How does a small antibody domain grip a surface that is both greasy and charged? The target, an ATPase from Rhodocyclales, presents β-strands on which methionine, valine and aromatic side chains lie among acidic and basic ones. A binder has to cover the nonpolar patches without cutting the charges off from water or a partner.

Target sequence: MSRHSKATSSHPVRHDRLIQEHRHDPYAERAKPAEPAACPDCGAVFHGGRWRQGTAAADAHARVCPACKRVRDKFPAGVVMIGGEFGAAEKDEYLRLIEHEANAEGGEHAIERIMDIDEEDGTLVVTTTGVHLARRIGEALQHAHRGLLEFKYSDSECFVRVYFWH

Starting nanobody: QVQLVESGGGLVQSGDSLRLSCTASGRTFGIYIMGWYRQAPGKRRELVADIILRKYLKYADSVKGRFTISRDNTKDTVYLQMNSLKPEDTAVYYCNAQGNTPRLNYWGKGTQVTVSS

Predicted starting complex, target first:
């Protein structure tokens, strides 16, 4: 099992893809909402030019945040597919890692969240509202469980597919 | 192996509609993403629409609001309803199916859609 060869091939494009993600994200806001604003769906607050967790002012006007727009549209930015042979204990560990990464990312970026976690035909499938969270989940799985990790970023959209094979 | 067979292409006028279909056969177990790509002469193949786990729908910006992807309950057939067609939609449309590794990636032979002005 070669963790370093997969990580090397996956990691070199990260900074370039982050720049392209911001330019190509159909849910990126072209005009910033007037402050104070709060998302009526999740409660995130737009303050200081970005969406954050926080307490909305009583007079904050409603503006659906980019993450909740993706949830409403069922339009994920990331898909993590966890496959291979794993038992119940390993599955529980994967789910705990996924939640840990989501909580850590959400504290920094309120618009990076899990949309859903599904299981079909022995594969766990995680959908996210942001590319960074999907990438972090894949990296956390690779670090903890010694699987094969691969990334496929879209050339023209803010979208990533993350494959982890145990 | 999975084989994908597209149908429904043709020559139409601007403003018309077409419905493409793609039927998967073979070992379709483990297919999680199905969708449509298109390629116009001299251009790269581009995503048109995907359906993920039968419930998440992604569309290219150029087709959003005009095209609709759907999948029947058997999960062996996906459709692309193309309304308000424009000459810019002229391309070969390819069905795509993807599994849980990048190597499980299957393509149809494509179907030509030509939209005249």

Numbering runs sequentially along each chain and follows no antibody scheme. All structures and binding changes here are computed, and none has been checked by measurement. Each variant is made from, and compared with, the best design so far, called the template.

In the binder's CDR3, N100 rests against target M81 and W165 and hydrogen-bonds to T123. Before N100→Y goes on the order sheet, is it predicted to hurt binding?

Result: Yes, predicted binding suffers. The variant cannot be placed reliably on the target, so the cause is uncertain, though a ring may be too bulky here.

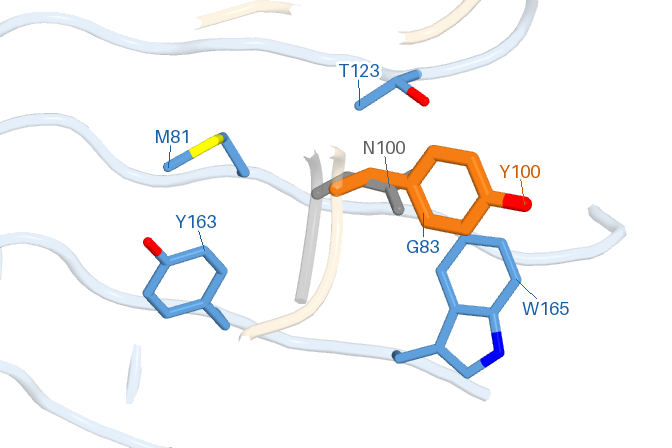
N100→Y near target M81, G83, T123, Y163 and W165, with the old side chain gray, the new one orange and target residues blue. Throughout, dashed lines are the polar contacts of just the one model drawn; the description keeps to bonds found in a majority of the models.

Y56 in CDR2 lies against target K74, P76, M115 and T127 and hydrogen-bonds to D116. What is the expected outcome of Y56→F?

Result: Probably improved binding, and this becomes the template. F56 keeps those neighbors and now simply packs against D116, while binder K64 gains a hydrogen bond to target Y27. The ring seems to matter more than the hydroxyl, which may be costly to bury.

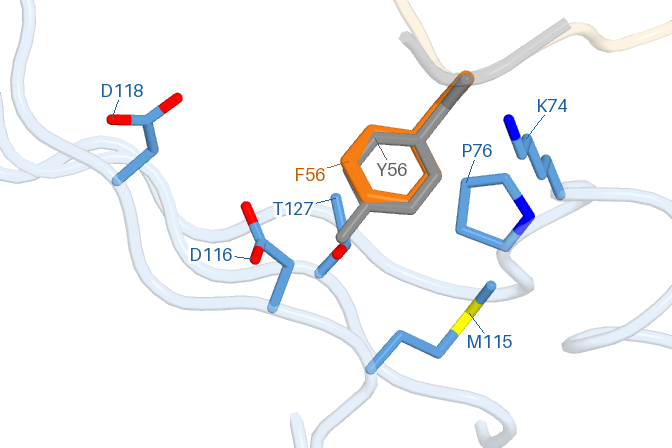
Y56→F among target K74, P76, M115, D116, D118 and T127.

Binder L57 forms a backbone-to-backbone hydrogen bond with target K74. How is predicted binding affected by L57→T?

Result: It isn't, really, and the template stays. Threonine keeps the bond, as one would expect of a contact made through the main chain.

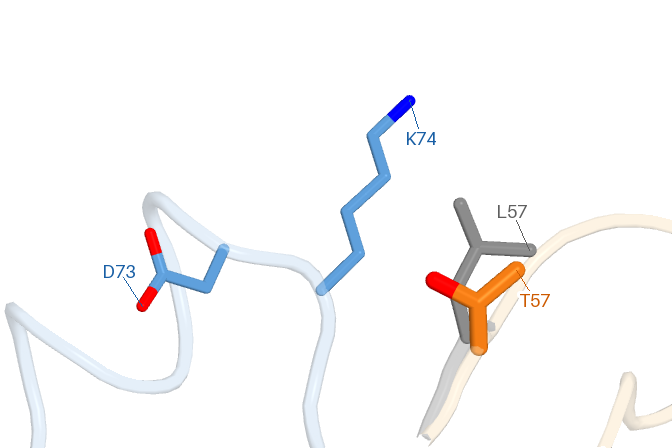
L57→T beside target D73 and K74.

G30 in CDR1 grazes target D121, and I52 in CDR2 leans on target F159. Are G30→W and I52→F together predicted to hurt binding?

Result: Yes, severely. No dependable binding arrangement emerges. Two enlarged side chains may crowd the interface, but neither can be blamed individually.

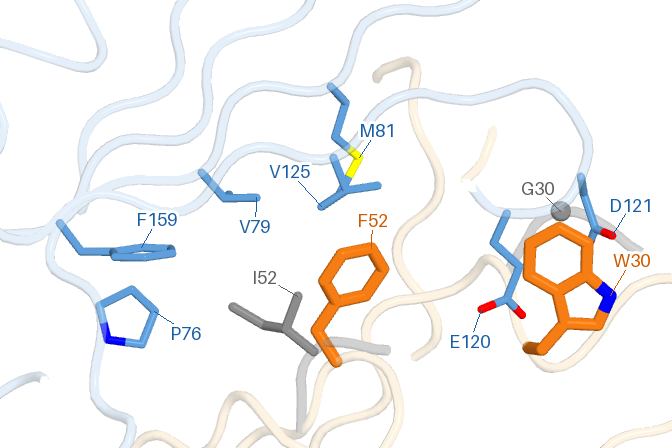
G30→W and I52→F laid onto the template's pose, with target P76, V79, M81, E120, D121, V125 and F159.

T101 in CDR3 sits against target W165. What is the expected outcome of T101→S?

Result: Probably diminished binding. S101 only brushes target Y163, and binder K64 loses a salt bridge to target D73. Threonine's methyl group may help seat the loop against the tryptophan.

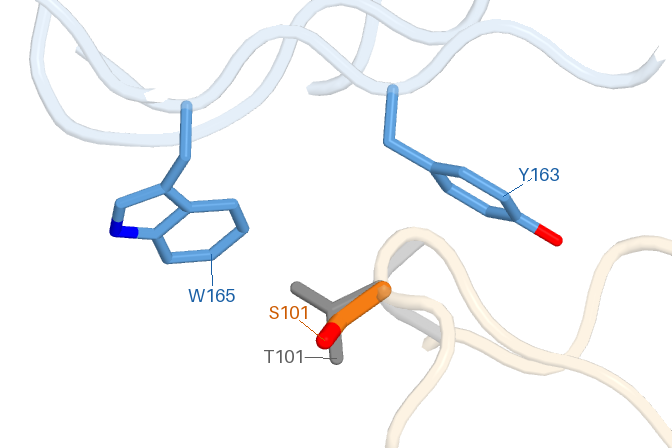
T101→S near target Y163 and W165.

F29 in CDR1 packs against target D121. How is predicted binding affected by F29→S?

Result: Positively, and S29 joins the template. Serine hardly reaches D121, and binder N100 loses contact with target W165, so the contacts do not explain the gain. Perhaps a small polar group is a better neighbor for a carboxylate.

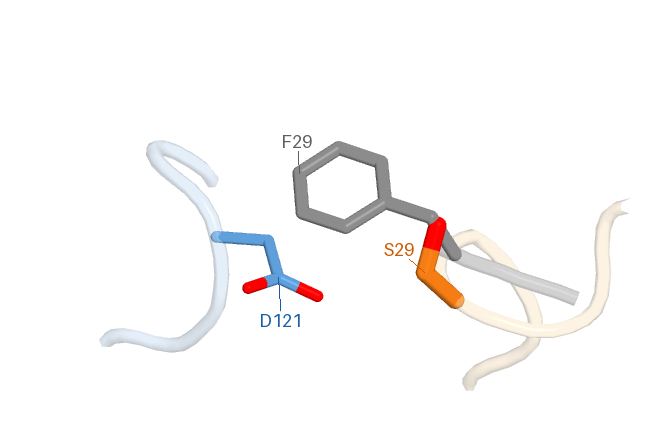
F29→S beside target D121.

Y32 in CDR1 covers target M81, E120 and T123, hydrogen-bonding to T123 and the E120 backbone. Before Y32→Q is ordered, is it predicted to hurt binding?

Result: Yes, badly. Q32 still touches M81 and T123 but loses E120 and both hydrogen bonds, while binder N100 shifts from target M81 to T123 and W165. A flexible amide probably fills the ring's space poorly.

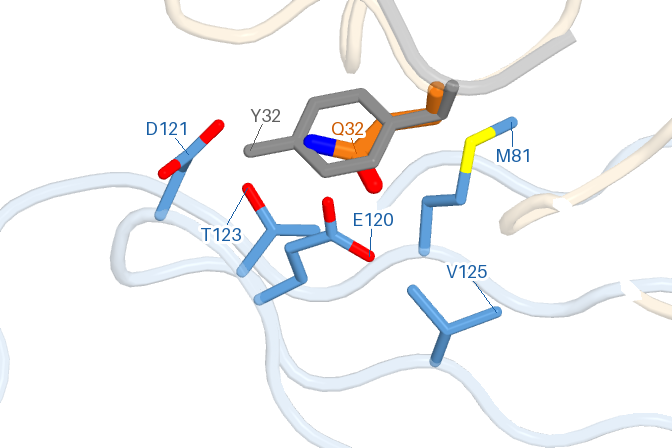
Y32→Q with target M81, E120, D121, T123 and V125.

R103 in CDR3 forms a salt bridge with target E150. What is the expected outcome of R103→N?

Result: Probably much weaker binding. N103 makes no lasting contact with the target, presumably because it has neither the reach nor the charge to pair with the glutamate.

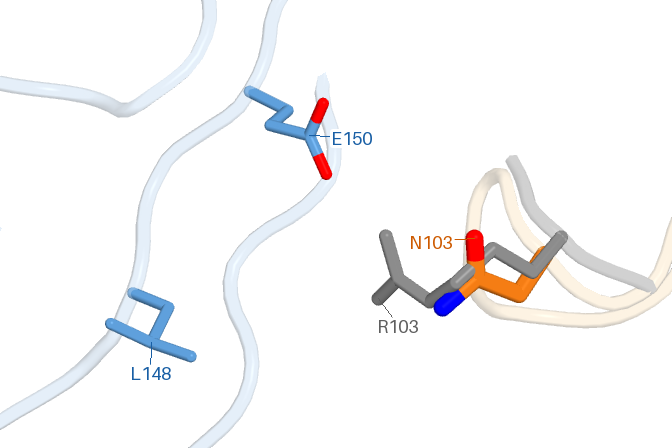
R103→N near target L148 and E150.

Binder Y32 still spans target M81, E120 and T123 with its two hydrogen bonds. How is predicted binding affected by Y32→N?

Result: Very negatively. N32 retains only M81, and binder L53 comes off target D118. A new backbone hydrogen bond from binder G30 to target D121 apparently cannot make up for so short and polar a side chain.

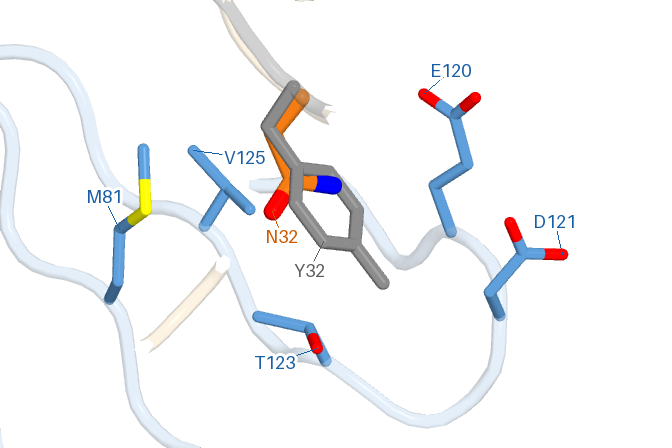
Y32→N with target M81, E120, D121, T123 and V125.

Binder Y32 engages target M81, E120 and T123, while binder R103 pairs with target E150. Is combining Y32→H with R103→N predicted to hurt binding?

Result: Yes, predicted binding suffers. N103 again finds no steady partner, but H32 keeps all three neighbors and hydrogen-bonds to E120 and T123. The loss is milder than with R103→N alone, suggesting that histidine suits this spot, at least in this pairing.

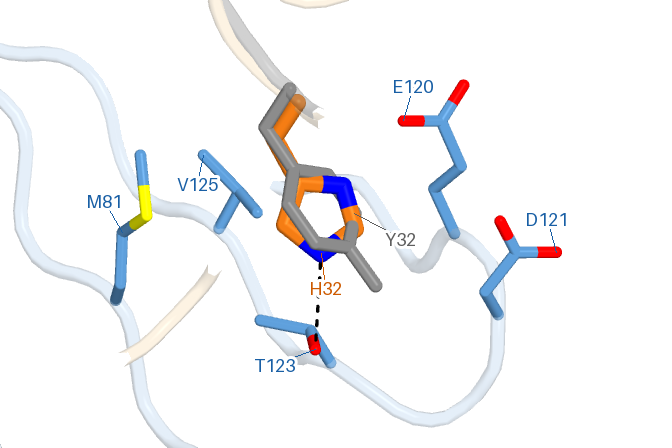
Y32→H with target M81, E120, D121, T123 and V125.

Binder S29 skims target D121, and Q98 in CDR3 hydrogen-bonds to target R161. What is the expected outcome of S29→A with Q98→F?

Result: Probably diminished binding. A29 has no stable contact, while F98 lies against R161 without the hydrogen bond, joined there by binder I33. Losing either polar group could account for the decline.

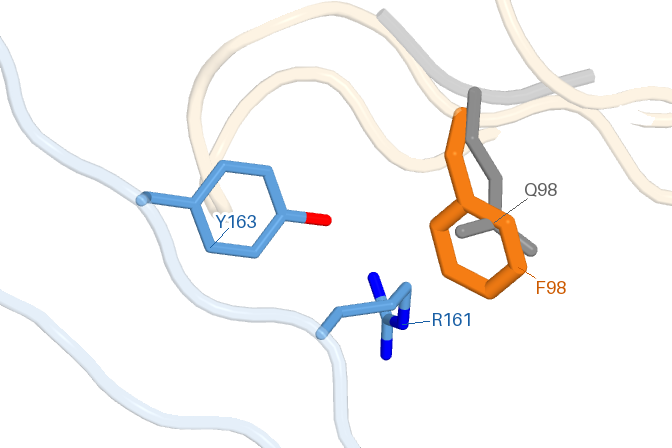
Q98→F beside target R161 and Y163.

Binder T101 rests on target W165. How is predicted binding affected by T101→N?

Result: Very negatively. N101 still touches W165, so the contacts leave the drop unexplained. Since serine also falls short, threonine's branched shape may be what fits.

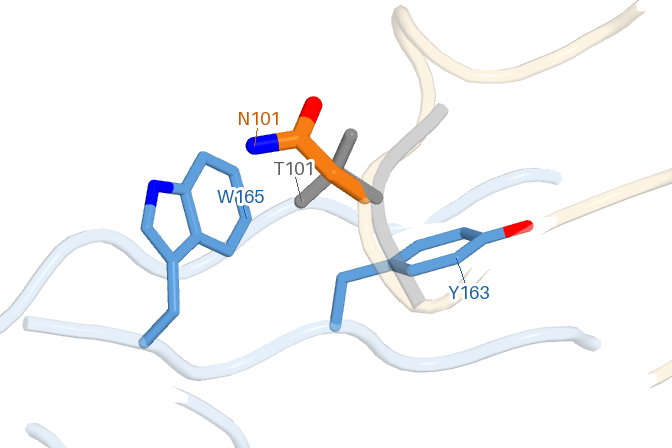
T101→N near target Y163 and W165.

Binder I52 touches target F159, and binder L57 bonds to the backbone of target K74. Before ordering I52→V with L57→V, should we expect them to hurt binding?

Result: Yes, modelled binding weakens. V57 keeps the backbone bond, but V52 meets target V79 instead of F159, and binder I33 and N100 both leave target M81. Position 57 tolerates threonine, so suspicion falls on the shorter side chain at 52, though neither mutation is tested alone.

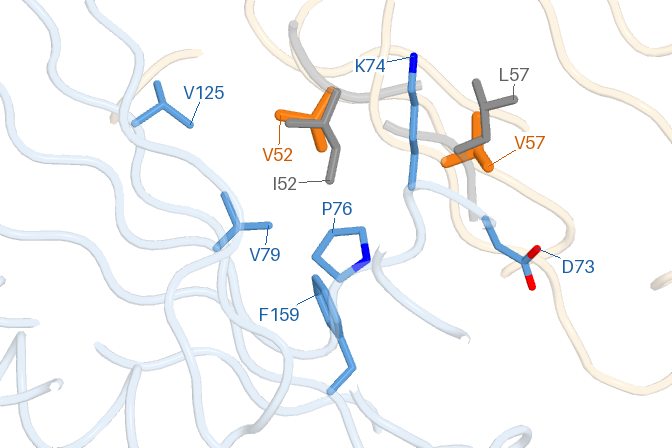
I52→V and L57→V with target D73, K74, P76, V79, V125 and F159.

G99 in CDR3 makes only glancing contact with target M81 and Y163. What is the expected outcome of G99→A?

Result: Probably greatly diminished binding. The modelled complex is too uncertain to read. The loop may need a backbone conformation that glycine adopts easily, or may lack room for a methyl group.

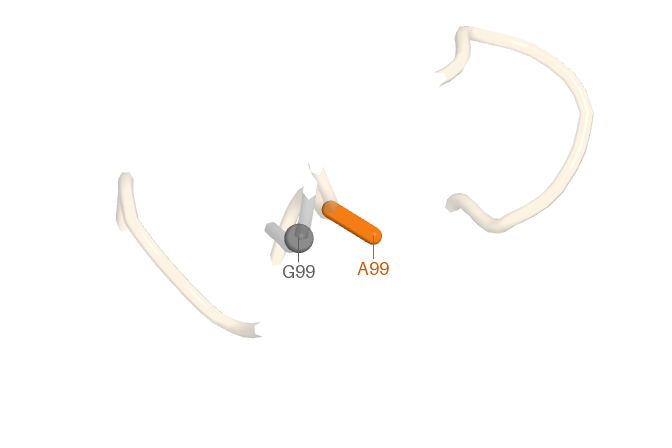
G99→A, with no target residue close enough to be drawn.

Binder Y32 offers target M81, E120 and T123 a ring, and hydrogen-bonds to the latter two. How is predicted binding affected by Y32→L?

Result: Hardly at all, and the template keeps tyrosine. L32 touches all three without hydrogen bonds, while several nearby contacts rearrange. Leucine and histidine both preserve the packing against E120 that glutamine and asparagine lose, so covering this patch seems to matter more than bonding to it.

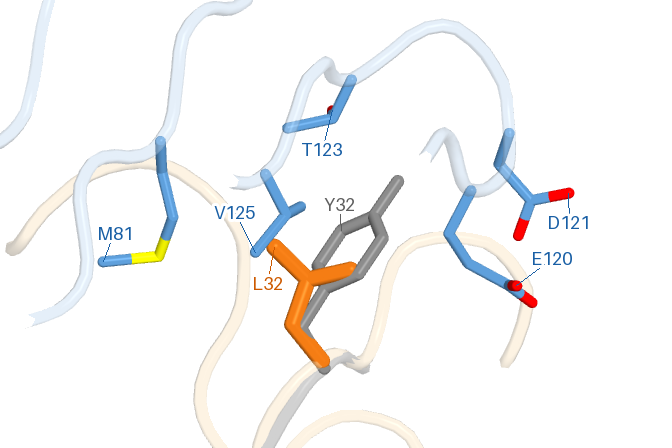
Y32→L with target M81, E120, D121, T123 and V125.

Binder F56 nestles among target K74, P76, M115, D116 and T127, and binder L57 bonds to the K74 backbone. Would F56→W with L57→T be predicted to hurt binding?

Result: No, the pair is predicted to help, and both mutations are kept. W56 has the same neighbors, and T57 the same backbone bond. Because L57→T alone is neutral in an earlier template, the likelier cause is the larger ring covering the patch more fully.

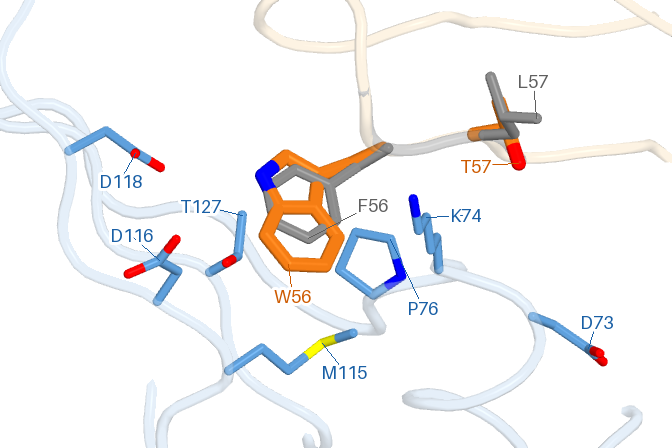
F56→W and L57→T with target D73, K74, P76, M115, D116, D118 and T127.

The best design overall carries F29→S, Y56→W (by way of phenylalanine) and L57→T. It is predicted to bind far better than the starting nanobody, and its interface is modelled with confidence.

Final sequence: QVQLVESGGGLVQSGDSLRLSCTASGRTSGIYIMGWYRQAPGKRRELVADIILRKWTKYADSVKGRFTISRDNTKDTVYLQMNSLKPEDTAVYYCNAQGNTPRLNYWGKGTQVTVSS

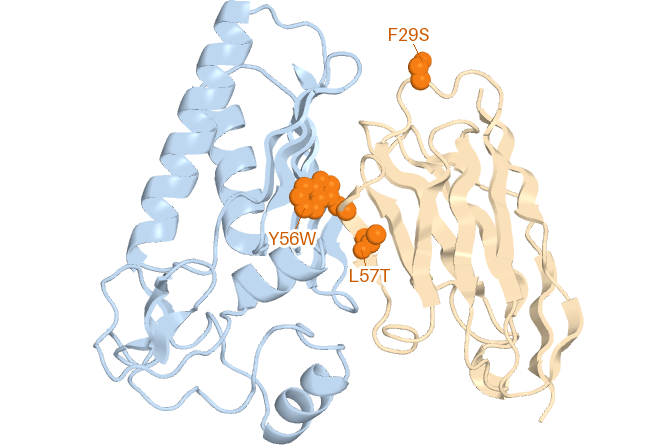
The final complex, with the target pale blue, the binder pale orange and the side chains that differ from the start as orange spheres.

So what does this target want from a binder? The predictions favor a large aromatic at binder position 56, against target P76, M115 and T127, with phenylalanine ahead of tyrosine and tryptophan apparently better still. At binder 32 they favor a side chain that covers target M81, E120 and T123, as tyrosine and leucine do. Serine is preferred to phenylalanine at 29, while 57 works through its backbone and accepts leucine or threonine.

Around this core, the favored design keeps binder I52 on target V79 and F159, and binder R54 and K55 paired with the target's acidic D116, D118 and E120. In CDR3 the predictions favor retaining G99, N100, T101 and R103, although the R103 salt bridge is not evident in the final model. They disfavor amides at 32 and 101, tyrosine at 100, even alanine at 99, asparagine in place of the charge at 103, and bulky rings added at 30 and 52 together.